# Shaping a minibinder for a mussel CARD domain-containing protein

Our target is a CARD domain-containing protein from Mytilus galloprovincialis.

Target sequence: MSVLPLFIDNVLERISKNMDHVHDEVLRKNCKFLKDNLKMEGLLDLMLEKGVFSPKMADEIRSKETTCDQTNTFFIILRRRGPKAFDVFMEGLKESSQTLVLERMEHSLGLDHVDQIH

Starting binder: MTIIEMFDYVLAQFDQIMRENNVTPKQREAFNLMKSELRIMKGMSQGILAGKADDPAEGRAFLAEKTKLLRDIIADIEAFKRAQ

Co-folded model of the target and the binder:
């Protein structure tokens, strides 16, 4: 067997584990901001549509009595679902015109340095 | 080698490996995903180095963690090249 598939699997695993930590840090640092500014309607529907959240996860989020608890539960679940779910969340901010939240998250991820190419 | 130079080296090595091997479409997608994630980490590292970290100790820990990641990836690249 070629060693290329093993190389890809090893490096991808290292990057994926490290990237989950990066996303966790950004969510943690922006927790208060997200609770105060995030509009969750539509985002949850998008997460379901893209298959990154399950119906059971959506039910758990919707079962919370306050918006604050729903937001907390949303992010607990988001952090568990990995980089694809995080990417769908970021695209959802764009699609729902939540520009203030999107710009804050992009700044925290350093993407405003690299939006010009490289 | 600076951390930014390490990011650029790894990104260039991924491109070279893709050029020198007959990668499948699925393998190309994996390389492109890895490159995308590394570019995010590079951008965050650049911000920290430019003094944009809210907590300097946390910024230093981030840079140290990413330096370790990059060293491990570079070691994997070197092992891959030796096995060619």
């Amino acid at each position: 067997m070629s060693v290329l598939p093993l190389f890809i699997d090893n490096v991808l695993e290292r990057i994926s584990k490290n990237m989950d930590h990066v996303h966790d840090e950004v969510l943690r640092k922006n927790c208060k901001f997200l609770k105060d500014n995030l509009k969750m309607e539509g985002l949850l529907d998008l997460m379901l549509e893209k298959g990154v959240f399950s119906p059971k996860m959506a039910d758990e989020i919707r079962s919370k009595e306050t918006t604050c608890d729903q937001t907390n539960t949303f992010f607990i679940i988001l952090r568990r679902r990995g980089p694809k779910a995080f990417d769908v969340f970021m695209e959802g901010l764009k699609e729902s015109s939540q520009t203030l939240v999107l710009e804050r998250m992009e700044h925290s991820l350093g993407l405003d340095h690299v939006d010009q190419i490289h | 080698m600076t951390i930014i130079e390490m990011f650029d080296y790894v990104l260039a090595q991924f491109d070279q490996i893709m050029r020198e091997n007959n990668v499948t479409p699925k393998q190309r997608e994996a390389f492109n995903l890895m490159k995308s994630e590394l570019r995010i980490m590079k951008g965050m590292s650049q911000g920290i180095l430019a003094g944009k970290a809210d907590d300097p100790a946390e910024g230093r820990a981030f840079l140290a963690e990413k330096t370790k990641l990059l060293r491990d990836i570079i070691a994997d690249i070197e092992a891959f090249k030796r096995a060619q």

The structures and binding effects we discuss all come from a prediction model, so take them as plausible estimates that have not been measured.

## Round 1: Phe14Tyr and Glu37Thr

We begin with Phe14Tyr and Glu37Thr in the binder, and the result is expected to bind more weakly than the starting design. The ring at position 14 shifts from the target's Val11 to its Phe7. Thr37 still rests against the target's Ile15 and Met19, and sheds a nearby like charge, Asp87. That relief is apparently not enough, and we keep the starting design.

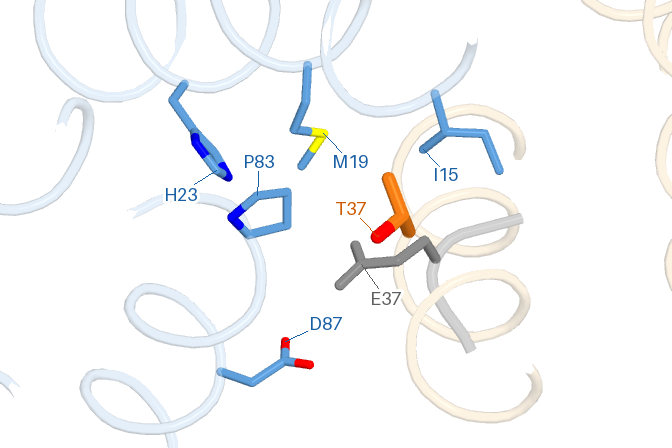
Glu37Thr beside the target's Ile15, Met19 and Asp87, with the old side chain gray, the new one orange and target residues blue. Throughout, dashed lines are the polar contacts of just the one model drawn; only those that persist from model to model count as bonds in the text.

## Round 2: Asn21Gln, Leu33Glu and Glu65Asn

Next come Asn21Gln, Leu33Glu and Glu65Asn, which together give an expected stronger binder. Gln21 keeps its predecessor's contact with the target's Leu4, while Glu33 just reaches the target's Leu12 and Lys84. On the third helix, position 65 switches its hydrogen bond from the target's His21 to Asn18. The shorter amide may suit this polar patch, though we cannot assign the credit. All three changes carry forward.

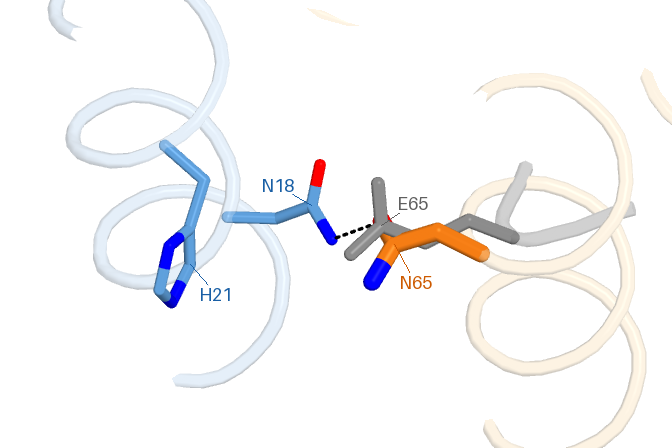
Glu65Asn with the target's Asn18 and His21.

## Round 3: Glu37Asn and Gly43Ser

With Glu37Asn and Gly43Ser, both on the second helix, we again expect a stronger binder. Asn37 lies against the target's Ile15 and Met19 as glutamate did, but brings no charge to those greasy side chains. Ser43 makes fuller contact with the target's Gly110. Elsewhere, the binder's Lys66 gains a hydrogen bond to the target's His21. Either change could be responsible, and we keep both.

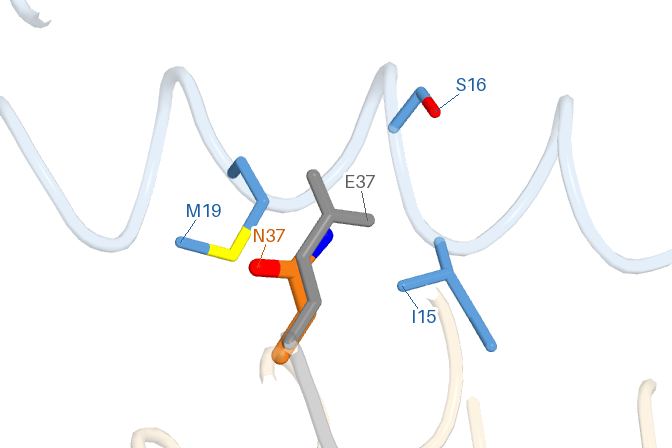
Glu37Asn with the target's Ile15, Ser16 and Met19.

## Round 4: Phe14Tyr and Met41Leu

Pairing Phe14Tyr with Met41Leu leaves expected binding about level with the best design so far. Tyr14 only grazes the target. Where the long, flexible Met41 spans the target's Asn18, Met19 and Val22, leucine retains just Met19. The contacts do not explain why these losses are tolerated. Neither change is kept.

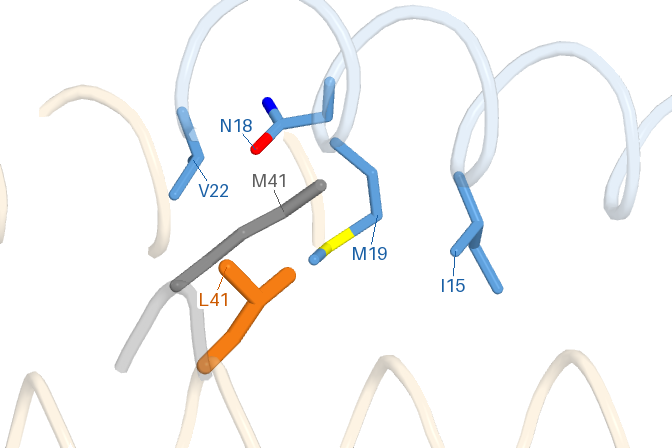
Met41Leu with the target's Ile15, Asn18, Met19 and Val22.

## Round 5: Asp8His and Ile73Tyr

Now we make Asp8His and Ile73Tyr, and the expectation is a weaker binder. Position 8 stays clear of the target either way. Ile73 sits against the target's Val11 and Ile15, whereas tyrosine gives up Val11 and meets Arg14. The binder's Phe14 loses Val11 too. A bulky ring probably crowds this hydrophobic patch, and we drop the pair.

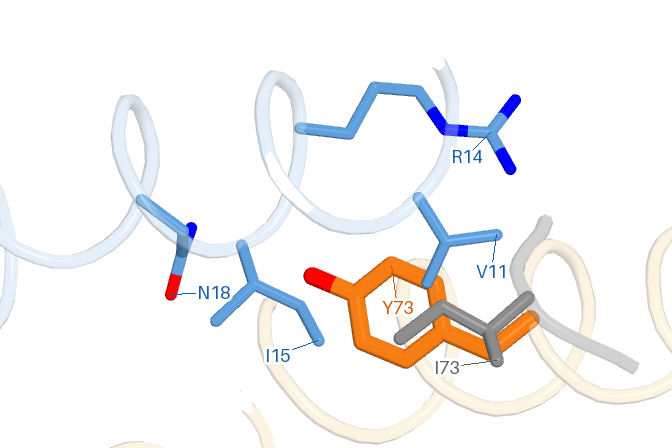
Ile73Tyr with the target's Val11, Arg14, Ile15 and Asn18.

## Round 6: Ile40Val and Asp76Glu

Ile40Val and Asp76Glu are expected to make little difference to binding. Valine, one carbon smaller, holds the target's Leu109 but no longer reaches Leu111. Glu76 does what aspartate did, lying against the target's Phe7 and Val11 and forming a salt bridge with Arg14. Both changes preserve the side chain's character, which may be why they are tolerated. The best design so far stands.

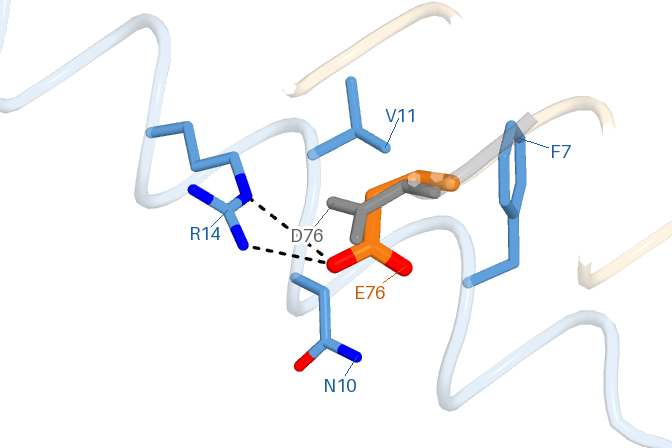
Asp76Glu with the target's Phe7, Asn10, Val11 and Arg14.

## Round 7: Asn37Glu and Asn65Gln

What about Asn37Glu with Asn65Gln? This version is expected to be a weaker binder. Glu37 returns a charge to the target's Ile15 and Met19. Gln65 hydrogen-bonds to the target's His21 instead of Asn18, and the binder's Lys66 loses its own bond to His21. Either the charge or the rearranged bonds could be the cost, so both asparagines stay.

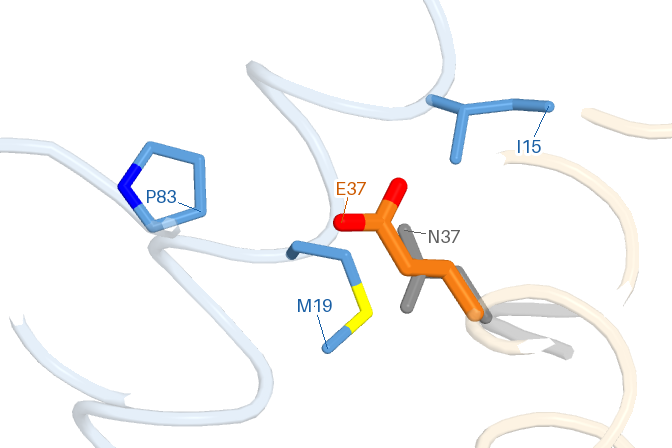
Asn37Glu with the target's Ile15, Met19 and Pro83.

## Round 8: Gln16Glu and Glu58Ala

Gln16Glu and Glu58Ala yield a design we expect to bind more strongly. Position 16 has no lasting contact before or after. Alanine at 58 gives up a salt bridge to the target's Arg28, but the binder's Asp54 takes over that pairing, despite coming near the target's Glu25. The binder's Phe62 also regains the target's Val22. Perhaps the smaller side chain lets this end settle closer. Both changes carry forward.

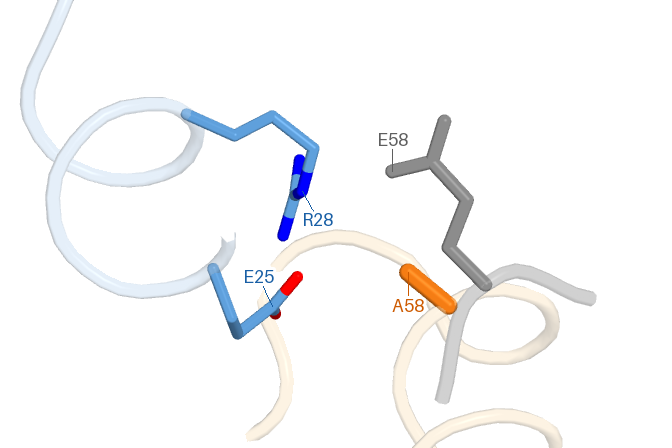
Glu58Ala with the target's Glu25 and Arg28.

## Round 9: Ile17Met and Glu33Asp

After Ile17Met and Glu33Asp, expected binding is essentially unchanged. Methionine covers the target's Phe7 as isoleucine does. In the best design so far, Glu33 touches the target's Leu12 and forms a salt bridge with Lys84; the shorter aspartate holds neither. That bridge therefore looks dispensable. We adopt neither change.

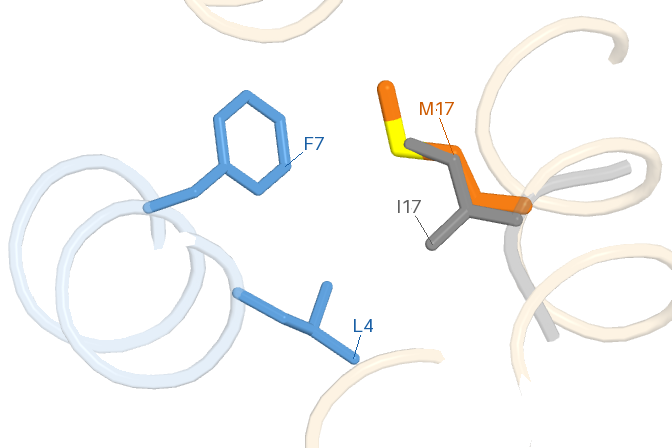
Ile17Met with the target's Leu4 and Phe7.

## Round 10: Glu33Gln and Ile77Leu

Here we try Glu33Gln and Ile77Leu, for a binder expected to be about as strong. Neutral Gln33 loses the salt bridge and only brushes the target's Leu12 and Ser16, again suggesting the bridge adds little. Leu77 keeps a hydrophobic side chain against the target's Phe7. We continue without these changes.

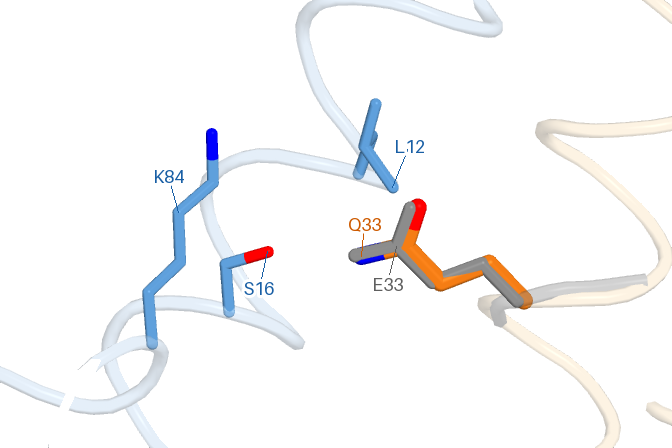
Glu33Gln with the target's Leu12, Ser16 and Lys84.

## Round 11: Met34Ile, Met41Ile and Phe62Tyr

A weaker binder is expected from Met34Ile, Met41Ile and Phe62Tyr. Each gives something up on the target: position 34 loses Ile15, position 41 loses Asn18, and position 62 loses Val22. Branched isoleucine has less reach than methionine, and tyrosine makes the ring more polar. The losses may add up, though we cannot separate them. All three are discarded.

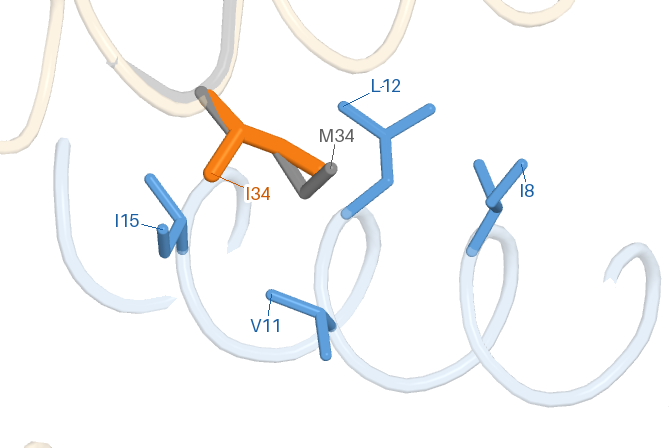
Met34Ile with the target's Ile8, Val11, Leu12 and Ile15.

## Round 12: Ile40Tyr and Asp72Glu

Ile40Tyr with Asp72Glu is expected to weaken binding. Glu72 preserves the salt bridge to the target's Arg14. Tyr40, however, touches the target's Leu111 and lets go of Leu109, the contact that valine retained. A poor fit for the large ring is the likelier explanation. We keep Ile40 and Asp72.

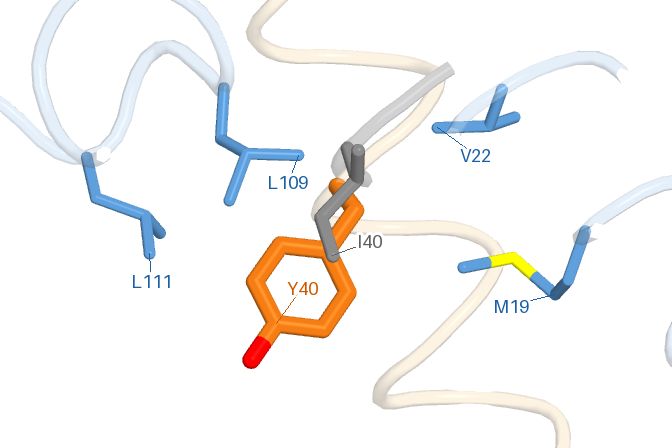
Ile40Tyr with the target's Met19, Val22, Leu109 and Leu111.

## Round 13: Asn37Met and Lys66Leu

We turn to Asn37Met and Lys66Leu, and expect a weaker binder. Met37 meets the same target residues as asparagine, Ile15 and Met19. Leucine cannot make Lys66's hydrogen bonds to the target's Asn18 and His21, and it finds no stable contact. The binder's Asn65 also loses its bond to Asn18. Dismantling this polar network is the probable cost, and the pair is set aside.

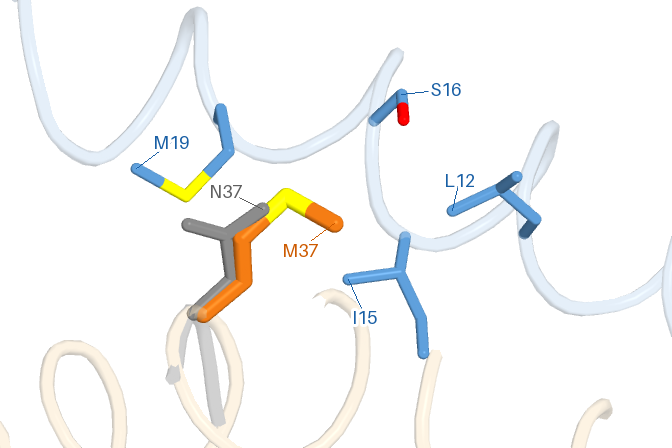
Asn37Met with the target's Leu12, Ile15, Ser16 and Met19.

## Round 14: Ile40Ala and Phe80Gln

With Ile40Ala and Phe80Gln, the design is expected to be a much weaker binder. Ala40 retains the target's Leu109 but loses Leu111. Phe80 covers the target's Val3, Leu4 and Phe7, while polar glutamine keeps only Phe7. The binder's Met41 and Met44 lose the target's Val22 and Val26, respectively. Stripping hydrophobic surface from two separate sites probably loosens the whole fit. Neither change survives.

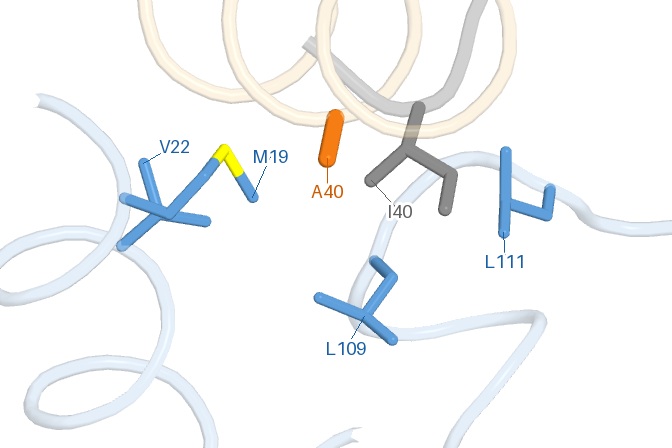
Ile40Ala with the target's Met19, Val22, Leu109 and Leu111.

## Round 15: Phe80Ile and Ala83Leu

Phe80Ile and Ala83Leu come out roughly even in expected binding. Ile80 still covers the target's Val3, Leu4 and Phe7, and Leu83 touches Val3 as alanine does. So position 80 seems to need hydrophobic bulk, without requiring an aromatic ring. We stay with the best design so far.

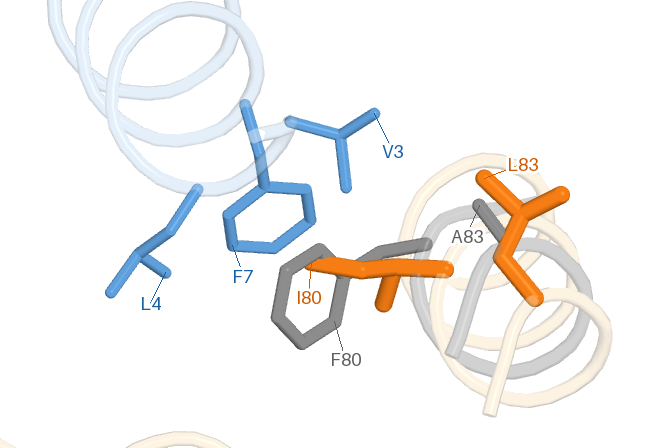
Phe80Ile and Ala83Leu with the target's Val3, Leu4 and Phe7.

## Round 16: Ile40Met, Lys66Phe and Gln84Asp

Combine Ile40Met, Lys66Phe and Gln84Asp, and expected binding is far weaker. Like tyrosine, Met40 keeps the target's Leu111 but loses Leu109. Phe66 trades the hydrogen bonds to the target's Asn18 and His21 for contact with Val22, and the binder's Met41 and Met44 lose contacts nearby. At the binder's tip, Asp84 gives up only a glancing touch on the target's Val3. The changes at 40 and 66 are the main suspects, and we keep none of the three.

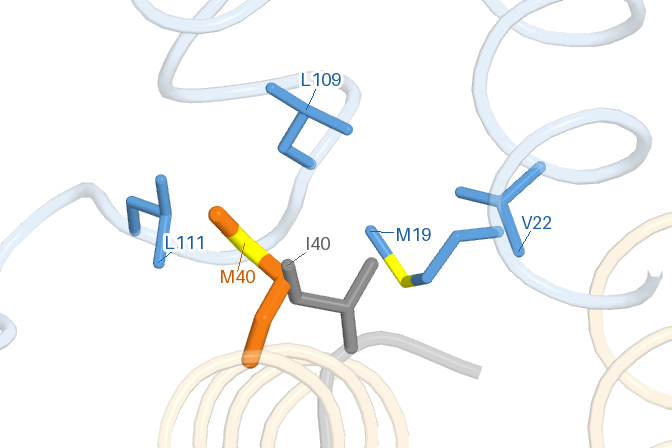
Ile40Met with the target's Met19, Val22, Leu109 and Leu111.

## Round 17: Ala58Lys and Phe80Trp

For Ala58Lys and Phe80Trp, we expect no real change in binding. Lys58 lies against the target's Arg28 with no evident benefit. Trp80 keeps the target's Leu4 and Phe7 and exchanges Val3 for Ser2, supporting the idea that various large hydrophobic side chains fit here. Neither is carried forward.

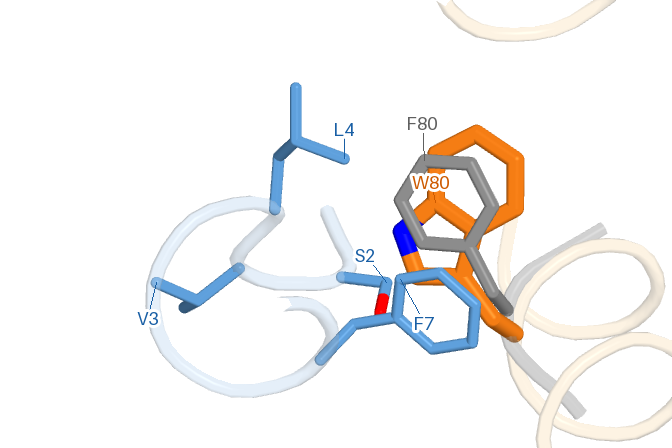
Phe80Trp with the target's Ser2, Val3, Leu4 and Phe7.

## Round 18: Glu33Leu and Asn65Gln

Glu33Leu and Asn65Gln produce an expected weaker binder. Leu33 loses the salt bridge to the target's Lys84 and only skims Leu12. Gln65 again moves its hydrogen bond from the target's Asn18 to His21. Since losing the bridge was tolerated earlier, and both designs with Gln65 fare worse, suspicion falls on position 65. We leave both changes out.

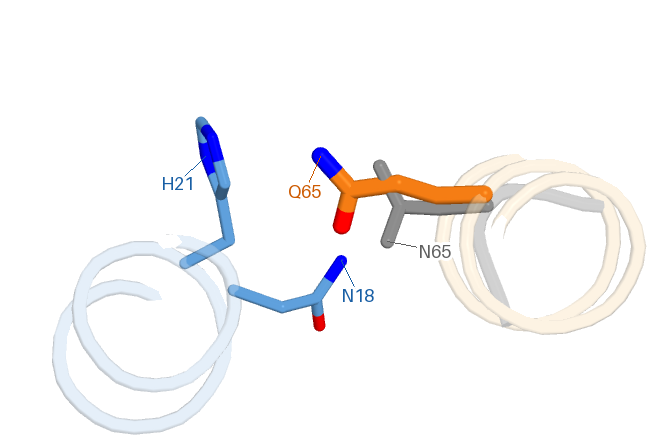
Asn65Gln with the target's Asn18 and His21.

## What this target wants from a binder

The best design overall comes from round 8 and is expected to be a much stronger binder than the start. It carries Gln16Glu, Asn21Gln, Leu33Glu, Glu37Asn, Gly43Ser, Glu58Ala and Glu65Asn.

Final binder: MTIIEMFDYVLAQFDEIMREQNVTPKQREAFNEMKSNLRIMKSMSQGILAGKADDPAAGRAFLANKTKLLRDIIADIEAFKRAQ

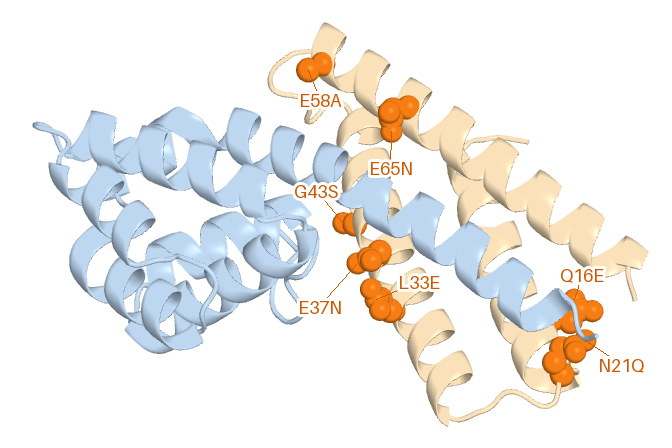
The whole final complex, with the target pale blue, the binder pale orange and side chains that differ from the start as orange spheres.

Remembering that no change is tested alone, we can say the predictions favor a broad hydrophobic face. The binder's Ile17, Phe31, Ile77 and Phe80 surround the target's Phe7, with Phe, Ile or Trp acceptable at 80. Its Phe14, Met34, Leu38 and Ile73 cover the target's Val11 and Ile15, while Met41, Met44 and Phe62 meet Val22. Position 40 does best with Ile or Val against the target's Leu109.

Alongside that face, the predictions favor Asn65 and Lys66 hydrogen-bonding to the target's Asn18 and His21, and acids at binder positions 72 and 76 facing the target's Arg14. Asparagine suits position 37, and alanine serves at 58, with the binder's Asp54 pairing with the target's Arg28.

They argue against a polar residue at binder position 80, tyrosine at 73, Ala, Met or Tyr at 40, glutamine at 65, and a hydrophobic replacement for Lys66.